Q: The target is a tautomerase cis-CaaD-like domain-containing protein from Rhizoctonia solani, and the binder is a nanobody.

The target sequence: MCNSSSVERVAEKEISTSWAIHKNVLNWAKFLSTRTTSHFTHSCQSSTTMPMHRIYVTPGLYSPTEKQALASAITKIYQSFGLPAFYVLVFFIDLPKESYYIGGESNGNFVRFNVQHIARAFPDKEHKLKFMEIYENSLKPFTADKGVDWEVNVDEADPLMWTTNGLAPPAPGSEGEKLWVSLNKAVPFEGPSFRDITE

The starting nanobody: QLQLVESGGGLVQPGGSLRLSCEASGFTFEGNQDYWYRQAPGKQRELVAFIDVIFGTNYADSVKGRFTISRDNAKNTVYLQMNSLRPEDTAIYYCAKSILLDGKNHEYWGKGTPVTVSS

This is the structural model for those sequences.
């Protein structure tokens, strides 16, 4: 059983006791970025995304303009917490009614949001509930106000298993993260990555 | 007029403690993130810690277990408790506040408070 239910308390006690790993990880990441660019481009294109939003919806429920507005609203949430805009991926997955069943019945008026977070984690119940409130408020014009039914869930993933453009992303709040915010692109950077702060 | 003022810096011996304060004034927006950065002579500025209402606290690996960031919303003040100080903690410490305006993240910075750790 994965002990993710205690992650916030364990994450609070996460320390850099693996200093030797830190040095070796940096060397490994540099080697990979210089020697096997074709393999890294496959890894960079993978669904290693944060935050990733898979939105399952029937074709035509949202117009192209509404899709753009929803994607922008979602992106603004994470920008307000210091994440680069390009971390936010929004995928609309159009499913015809013959492929979309709720309670065993075909349904064209339901939207399913599957959200994955890697770059940030929640420390406790209070923070999780506050995020859900903010997220739902941002969705309201596209869900409650539109008269659809919807469901949201948020998963948390391991940042050690995450790269973008073949790079281990910069540690939260670091100068590297701020550089990626300003450029809106993953580029080589100085300073700590997730591999330097995660056991 | 948006202003961040750091205080509490100074000279301290190795193993000592200091508490930095960052008082925010003139802000009409609730800040989403509050930061402490430091810059030693000849080095790049680096994150020390940050706190936000959703994701809680984050610390640079070099200060975990020794430094604690906290926020008093009633006083609009952010603190950095620094314990077990080392000579490598010598730097100018800056607080910063991040606010989203018109879909863009804007950062405001204090002028810094110097901290020197030496015997």
């Amino acid at each position: 059983m994965c002990n993710s239910s205690s992650v916030e308390r364990v994450a609070e006690k996460e320390i850099s006791t693996s200093w030797a790993i830190h040095k070796n990880v940096l060397n490994w990441a540099k080697f990979l970025s210089t020697r096997t660019t074709s393999h890294f481009t496959h890894s960079c294109q993978s669904s290693t995304t944060m935050p990733m939003h898979r939105i399952y919806v029937t074709p035509g429920l949202y117009s192209p303009t509404e899709k753009q507005a929803l994607a922008s609203a979602i992106t603004k949430i994470y920008q307000s917490f210091g994440l680069p805009a390009f971390y936010v991926l929004v995928f609309f997955i159009d499913l015809p009614k013959e492929s979309y069943y709720i309670g065993g019945e075909s349904n064209g008026n339901f939207v399913r949001f599957n959200v994955q977070h890697i770059a940030r984690a929640f420390p406790d119940k209070e923070h999780k509930l506050k995020f859900m409130e903010i997220y739902e408020n941002s969705l309201k014009p596209f869900t409650a106000d539109k008269g659809v039914d919807w469901e949201v869930n948020v998963d948390e993933a391991d940042p050690l298993m995450w790269t973008t453009n073949g790079l281990a992303p910069p540690a939260p709040g670091s100068e590297g993260e701020k550089l990626w915010v300003s450029l809106n692109k993953a580029v080589p950077f100085e300073g700590p990555s997730f591999r330097d702060i995660t056991e | 007029q948006l202003q961040l003022v750091e205080s509490g810096g100074g000279l301290v011996q190795p193993g000592g403690s200091l508490r930095l304060s960052c008082e925010a004034s003139g802000f009409t927006f609730e800040g989403n993130q509050d930061y402490w950065y430091r810059q030693a002579p000849g080095k790049q500025r680096e994150l020390v810690a940050f706190i936000d209402v959703i994701f809680g606290t984050n610390y640079a690996d070099s200060v975990k277990g020794r430094f604690t960031i906290s926020r008093d919303n009633a006083k609009n003040t952010v603190y950095l408790q620094m314990n077990s100080l080392r000579p490598e903690d010598t730097a100018i410490y800056y607080c910063a506040k991040s606010i989203l305006l018109d879909g863009k993240n804007h950062e405001y910075w204090g002028k810094g408070t110097p901290v020197t750790v030496s015997s």

Where is the site?

A: It spans target helices and loops around Phe81, Lys130, Gly173 and Lys178. Numbering is sequential along each chain, not by an antibody scheme. Every structure and binding outcome here comes from computation, not measurement.

Q: Each variant is compared with the parent sequence, the best design so far. Binder Thr57, in CDR2, has no steady target contact. Is predicted binding better after Thr57 to Ala, or not?

A: Not better; about unchanged. Ala57 only grazes target Gln45, so the position probably contributes little. Thr57 stays.

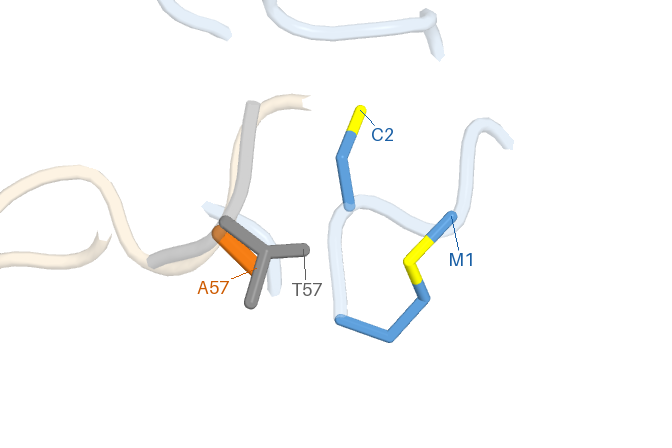
Thr57 to Ala near target Met1 and Cys2, with the old side chain gray, the new one orange and target residues blue. The close-ups each come from a single predicted structure, whose polar contacts are dashed; the text goes by what most predictions agree on, which may be fewer bonds.

Q: Binder Gln33, in CDR1, rests on target Phe81 and hydrogen-bonds to the backbone of Phe81 and Gly82. Does binding survive Gln33 to Val intact?

A: Yes, and it is predicted to improve. Val33 gives up the hydrogen bonds but stays against Phe81, while binder Phe50 gains contact with target Arg120. A compact nonpolar side chain probably suits the aromatic ring better than an amide does. Val33 enters the parent sequence.

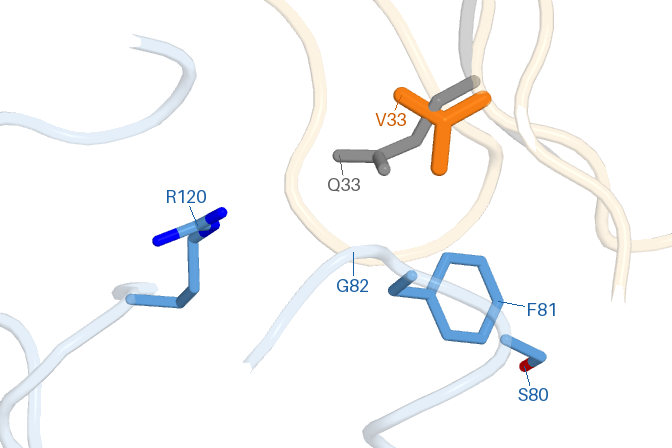
Gln33 to Val, with target Ser80, Phe81, Gly82 and Arg120.

Q: Gly31, also in CDR1, only brushes target Ser80 and Phe81. What's the likely effect of Gly31 to Leu?

A: Likely a gain in predicted binding. Leu31 packs against both residues, and binder Asn105 gains a hydrogen bond to the backbone of target Gln79. Leucine plausibly covers surface that glycine, lacking a side chain, leaves open. The edit is carried forward.

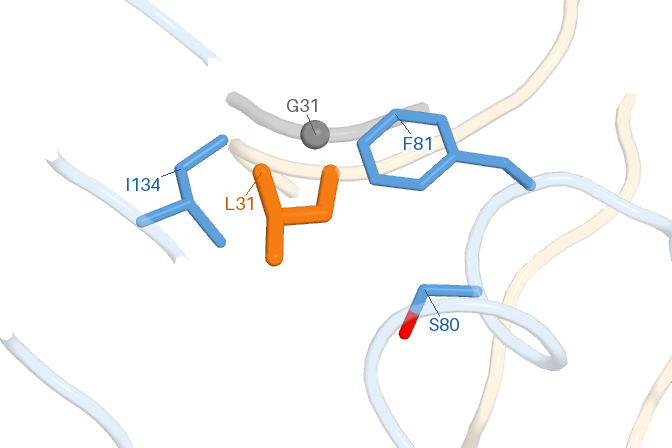
Gly31 to Leu, with target Ser80, Phe81 and Ile134.

Q: Gly56 in CDR2 grazes target Pro123 and His127. Asn105 in CDR3 has that bond to Gln79 and leans on target Val181. Is binding better after Gly56 to Ala plus Asn105 to Ser, or not?

A: No, it's predicted to be worse. Ala56 meets His127, but Ser105 hardly reaches Gln79 or Val181. The nanobody shifts, and its Leu31 leaves Ser80 and Phe81. Serine may be too short, or the added methyl may displace CDR2; the pair cannot separate these causes. Neither edit is kept.

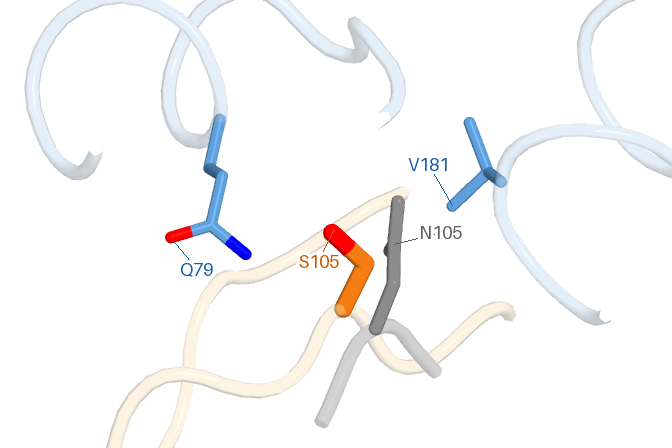
Asn105 to Ser near target Gln79 and Val181, with the old binder superimposed on the new pose.

Q: Ser98 in CDR3 lightly touches target Ser80. Does binding survive Ser98 to Asn intact?

A: Yes, essentially intact in the prediction. Asn98 hydrogen-bonds to the backbone of target Gln79, but binder Asn105 loses its own bond there and Leu31 slips off Ser80. This looks like a trade with no net benefit, and Ser98 stays.

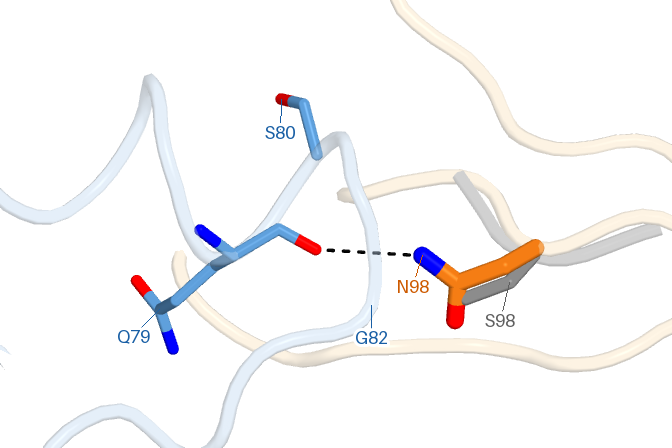
Ser98 to Asn, with target Gln79, Ser80 and Gly82.

Q: With Leu31 and Val33 in place, binder Thr57 still lacks a steady partner. What's the likely effect of Thr57 to Ala here?

A: Likely no real change. Ala57 finds no partner either. In the model, framework Tyr37 loses its bond to target Gly173 and its packing on Lys178, and framework Arg45 loses its salt bridge to target Glu175, apparently at little cost. The parent sequence stands.

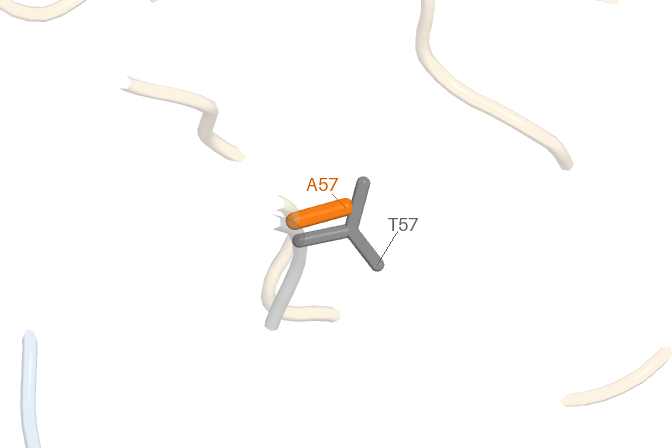
Thr57 to Ala, with no target residue near enough to draw.

Q: Ile54 in CDR2 sits against target Phe81, Lys130 and Phe131, and Leu100 in CDR3 against Lys76, Gln79 and Ser80. Is binding better after Ile54 to His plus Leu100 to Ser, or not?

A: No, it's predicted to be far worse, and the nanobody cannot be placed reliably. Both edits put polar groups where hydrocarbon does the packing, which may undermine both loops, though either edit could dominate. Both are dropped.

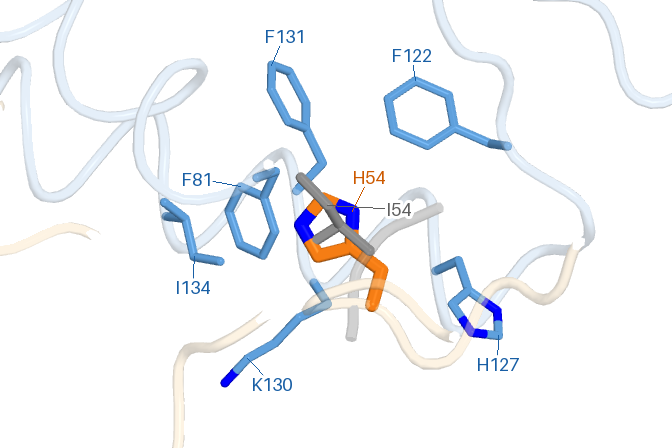
Ile54 to His, overlaid on the parent pose among target Phe81, Phe122, Lys130 and Phe131.

Q: Phe50 in CDR2 lies on target Pro172 and Gly173. Does binding survive Phe50 to Ala intact?

A: No, predicted binding weakens. Ala50 makes no steady contact, and binder Leu31, Tyr37 and Asp61 lose contacts too. Proline and glycine offer a surface that suits a flat ring, and a methyl group probably cannot reach it. Phe50 stays.

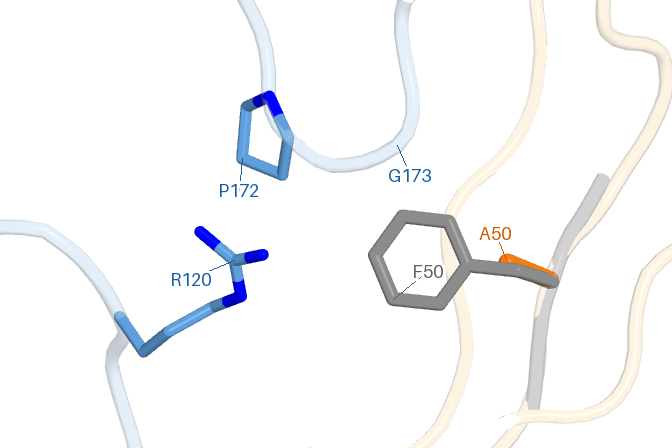
Phe50 to Ala, with target Arg120, Pro172 and Gly173.

Q: Val53 in CDR2 touches target Phe81 and Lys130, while Glu107 in CDR3 forms a salt bridge with target Lys178. What's the likely effect of Val53 to Asn plus Glu107 to Tyr?

A: Likely a large loss in predicted binding, with no dependable pose to inspect. Asparagine brings an amide to a nonpolar contact, and tyrosine removes the charge that pairs with lysine. Either could be responsible, and neither is kept.

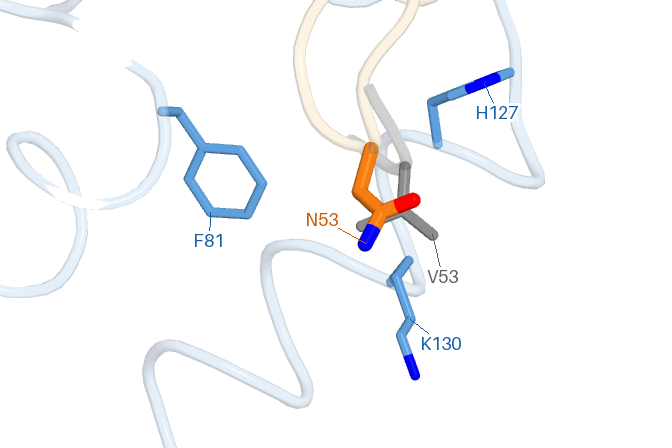
Val53 to Asn, overlaid on the parent pose beside target Phe81, His127 and Lys130.

Q: Back to binder Ile54, nestled among target Phe81, Lys130 and Phe131. Is binding better after Ile54 to Glu alone, or not?

A: No, the prediction is far worse, again without a reliable pose. Although Lys130 might seem to invite an acid, burying a carboxylate beside aromatic rings probably costs more than a salt bridge could repay. The edit is discarded.

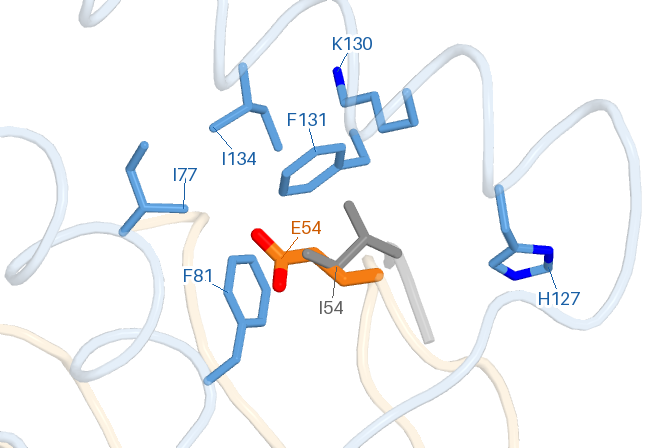
Ile54 to Glu, overlaid on the parent pose among target Phe81, Lys130, Phe131 and Ile134.

Q: Asn58 in CDR2 only skims target Pro172. Does binding survive Asn58 to Ala intact?

A: No, it is predicted to weaken. Ala58 has no steady target contact, but losing so faint a touch doesn't explain the result. Asn58 stays.

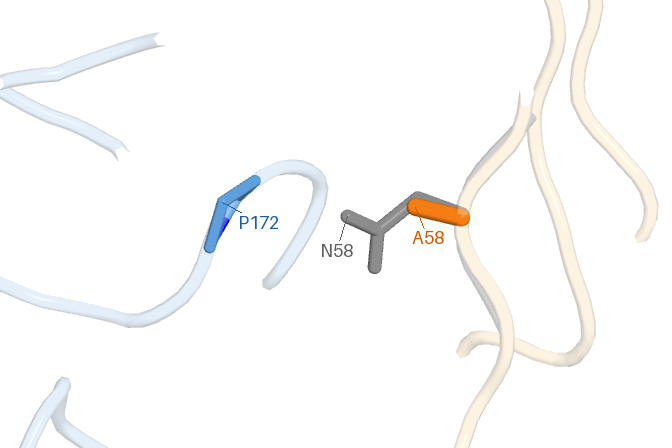
Asn58 to Ala beside target Pro172.

Q: Asp52 in CDR2 rests against target Phe81. What's the likely effect of Asp52 to Glu?

A: Likely a large loss in modelled binding. Glu52 leaves Phe81 for a salt bridge with target Arg120. Binder Ile54 gains packing, while Tyr37 and Arg45 lose the same contacts that cost little with Ala57, so contacts alone explain this poorly. With charge unchanged, the extra length may be the problem. Asp52 stays.

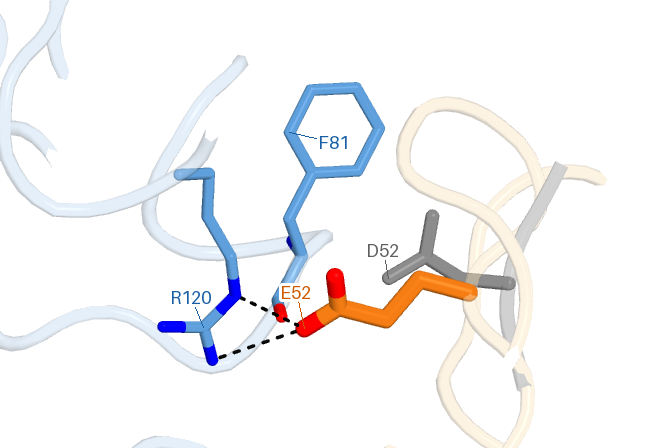
Asp52 to Glu, with target Phe81 and Arg120.

Q: Binder Val53 and Ile54 both touch target Phe81 and Lys130, and Ile54 also meets Phe131. Is binding better after Val53 to Ile plus Ile54 to Val, or not?

A: Better, yes, by prediction. Ile53 retains Phe81 and Lys130, and Val54 sits against target Phe81, Phe122 and Phe131, although binder Leu31 loses Phe81. Redistributing bulk while staying nonpolar may improve the fit. The credit belongs to the pair, and both join the parent sequence.

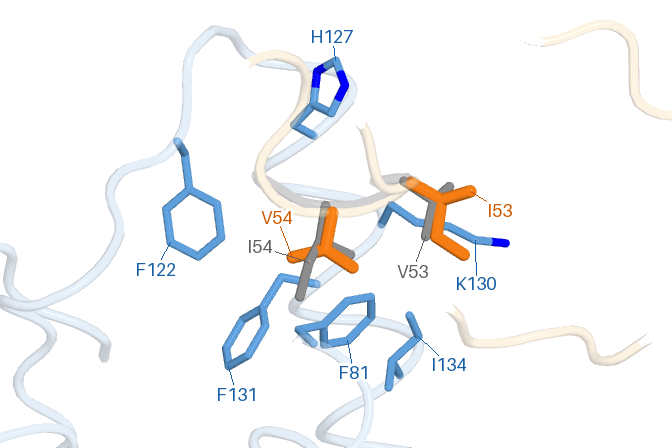
Val53 to Ile and Ile54 to Val, with target Phe81, Phe122, Lys130 and Phe131.

Q: Binder Leu31 now rests on target Ser80, and Ile53 on Phe81 and Lys130. Does binding survive Leu31 to Asn plus Ile53 to Met intact?

A: No, computed binding weakens. Asn31 touches Phe81 instead, Met53 keeps the same partners, and the backbone of binder Gly103 gains a bond to target Gln79. The contacts show no clear cause; polarity at 31 or flexibility at 53 may be costly. Both edits are dropped.

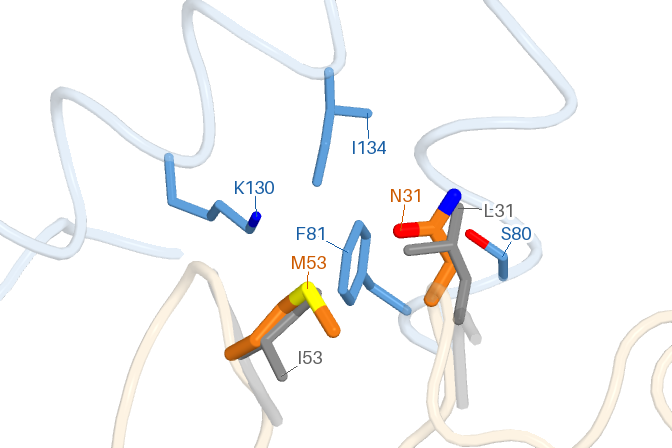
Leu31 to Asn and Ile53 to Met, with target Ser80, Phe81, Lys130 and Ile134.

Q: With binder Leu31 still on target Ser80, what's the likely effect of Leu31 to Met?

A: Likely no real change in predicted binding. Met31 reaches target Ser80, Phe81 and Ile134, yet the wider contact brings no clear advantage. Either sizeable nonpolar side chain seems to serve, and Leu31 stays.

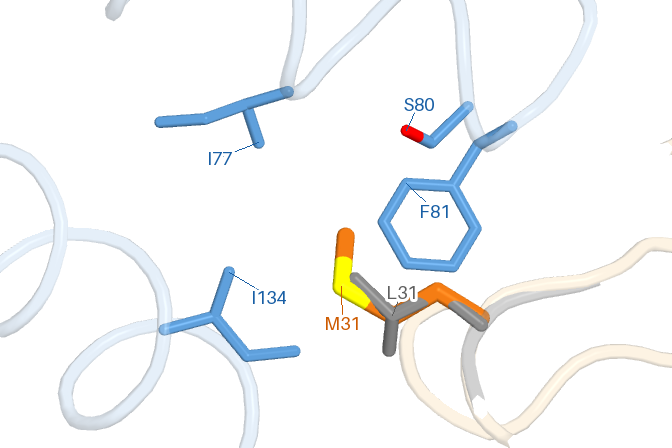
Leu31 to Met near target Ser80, Phe81 and Ile134, with the old binder superimposed on the new pose.

Q: Binder Val33 sits against target Phe81. Is binding better after Val33 to Tyr, or not?

A: No, it's predicted to be far worse, and no trustworthy pose emerges. Aromatic rings can pair well, but this spot probably lacks room for tyrosine. Val33 stays.

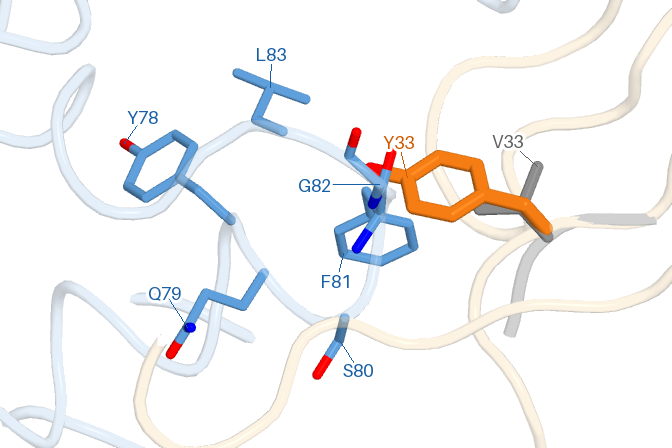
Val33 to Tyr, overlaid on the parent pose beside target Tyr78 through Leu83.

Q: Binder Thr57 remains without a steady contact alongside Ile53 and Val54. Does binding survive Thr57 to Ala intact in this setting?

A: Yes, the prediction is about the same. Ala57 has no steady partner. Binder Leu31 gains target Phe81 and Ile134, while the same Tyr37 and Arg45 contacts fall away again. Position 57 seems indifferent to this edit, which is not kept.

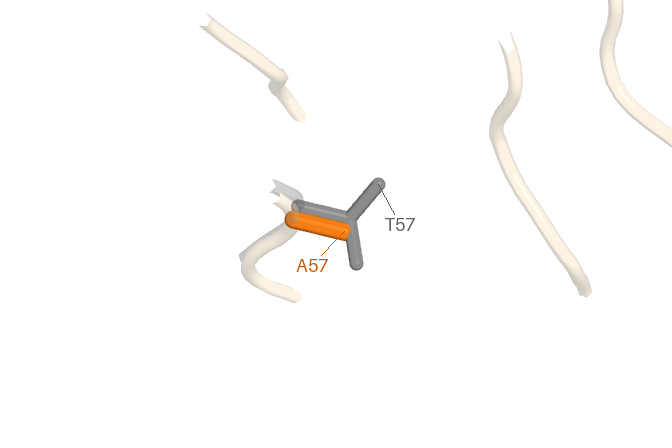
Thr57 to Ala, with no target residue within drawing range.

Q: Binder Asn105 bonds to the backbone of target Gln79 and touches Val181. What's the likely effect of Asn105 to Gln?

A: Likely a gain in predicted binding. Gln105 keeps those contacts, packs against Gln79, and adds hydrogen bonds to that residue's side chain and the backbone of target Leu83. Binder Leu31 also picks up Phe81 and Ile134. The extra methylene probably brings the amide within reach of more partners. The edit is kept.

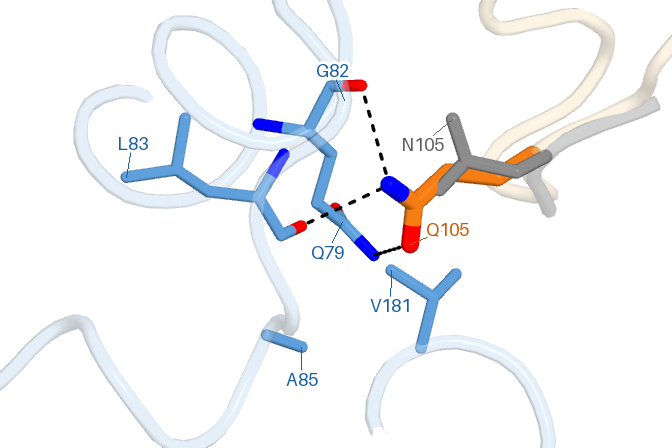
Asn105 to Gln, with target Gln79, Gly82, Leu83, Ala85 and Val181.

Q: Which design is best overall?

A: The one carrying Leu31, Val33, Ile53, Val54 and Gln105. It is predicted to bind far better than the start, with a confidently modelled interface.

Its sequence: QLQLVESGGGLVQPGGSLRLSCEASGFTFELNVDYWYRQAPGKQRELVAFIDIVFGTNYADSVKGRFTISRDNAKNTVYLQMNSLRPEDTAIYYCAKSILLDGKQHEYWGKGTPVTVSS

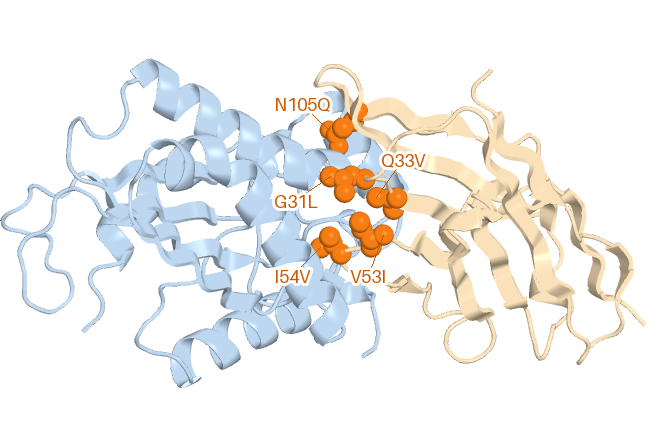
The whole final complex, with the target pale blue, the binder pale orange and side chains that differ from the start as orange spheres.

Q: What does this target want from a binder?

A: The predictions favor closely fitted nonpolar side chains around target Phe81 and its neighbors Phe122, Phe131 and Ile134. On the binder, that means leucine or methionine at 31, compact valine at 33, and isoleucine with valine at 53 and 54. They also favor the short Asp52, the Phe50 ring over target Pro172 and Gly173, a long amide at 105 reaching target Gln79 and Leu83, and, for unclear reasons, Asn58. Binder Phe55, Leu100 and the Glu107 salt bridge add to the modelled interface, though no variant isolates their worth.

The predictions disfavor an acid at 54, a bulky ring at 33, a longer acid at 52 and trimming 50 or 58 to alanine. Paired edits that put polar residues into the nonpolar contacts also fare poorly. An added hydrogen bond or salt bridge is not enough by itself; the side chain apparently has to fit as well.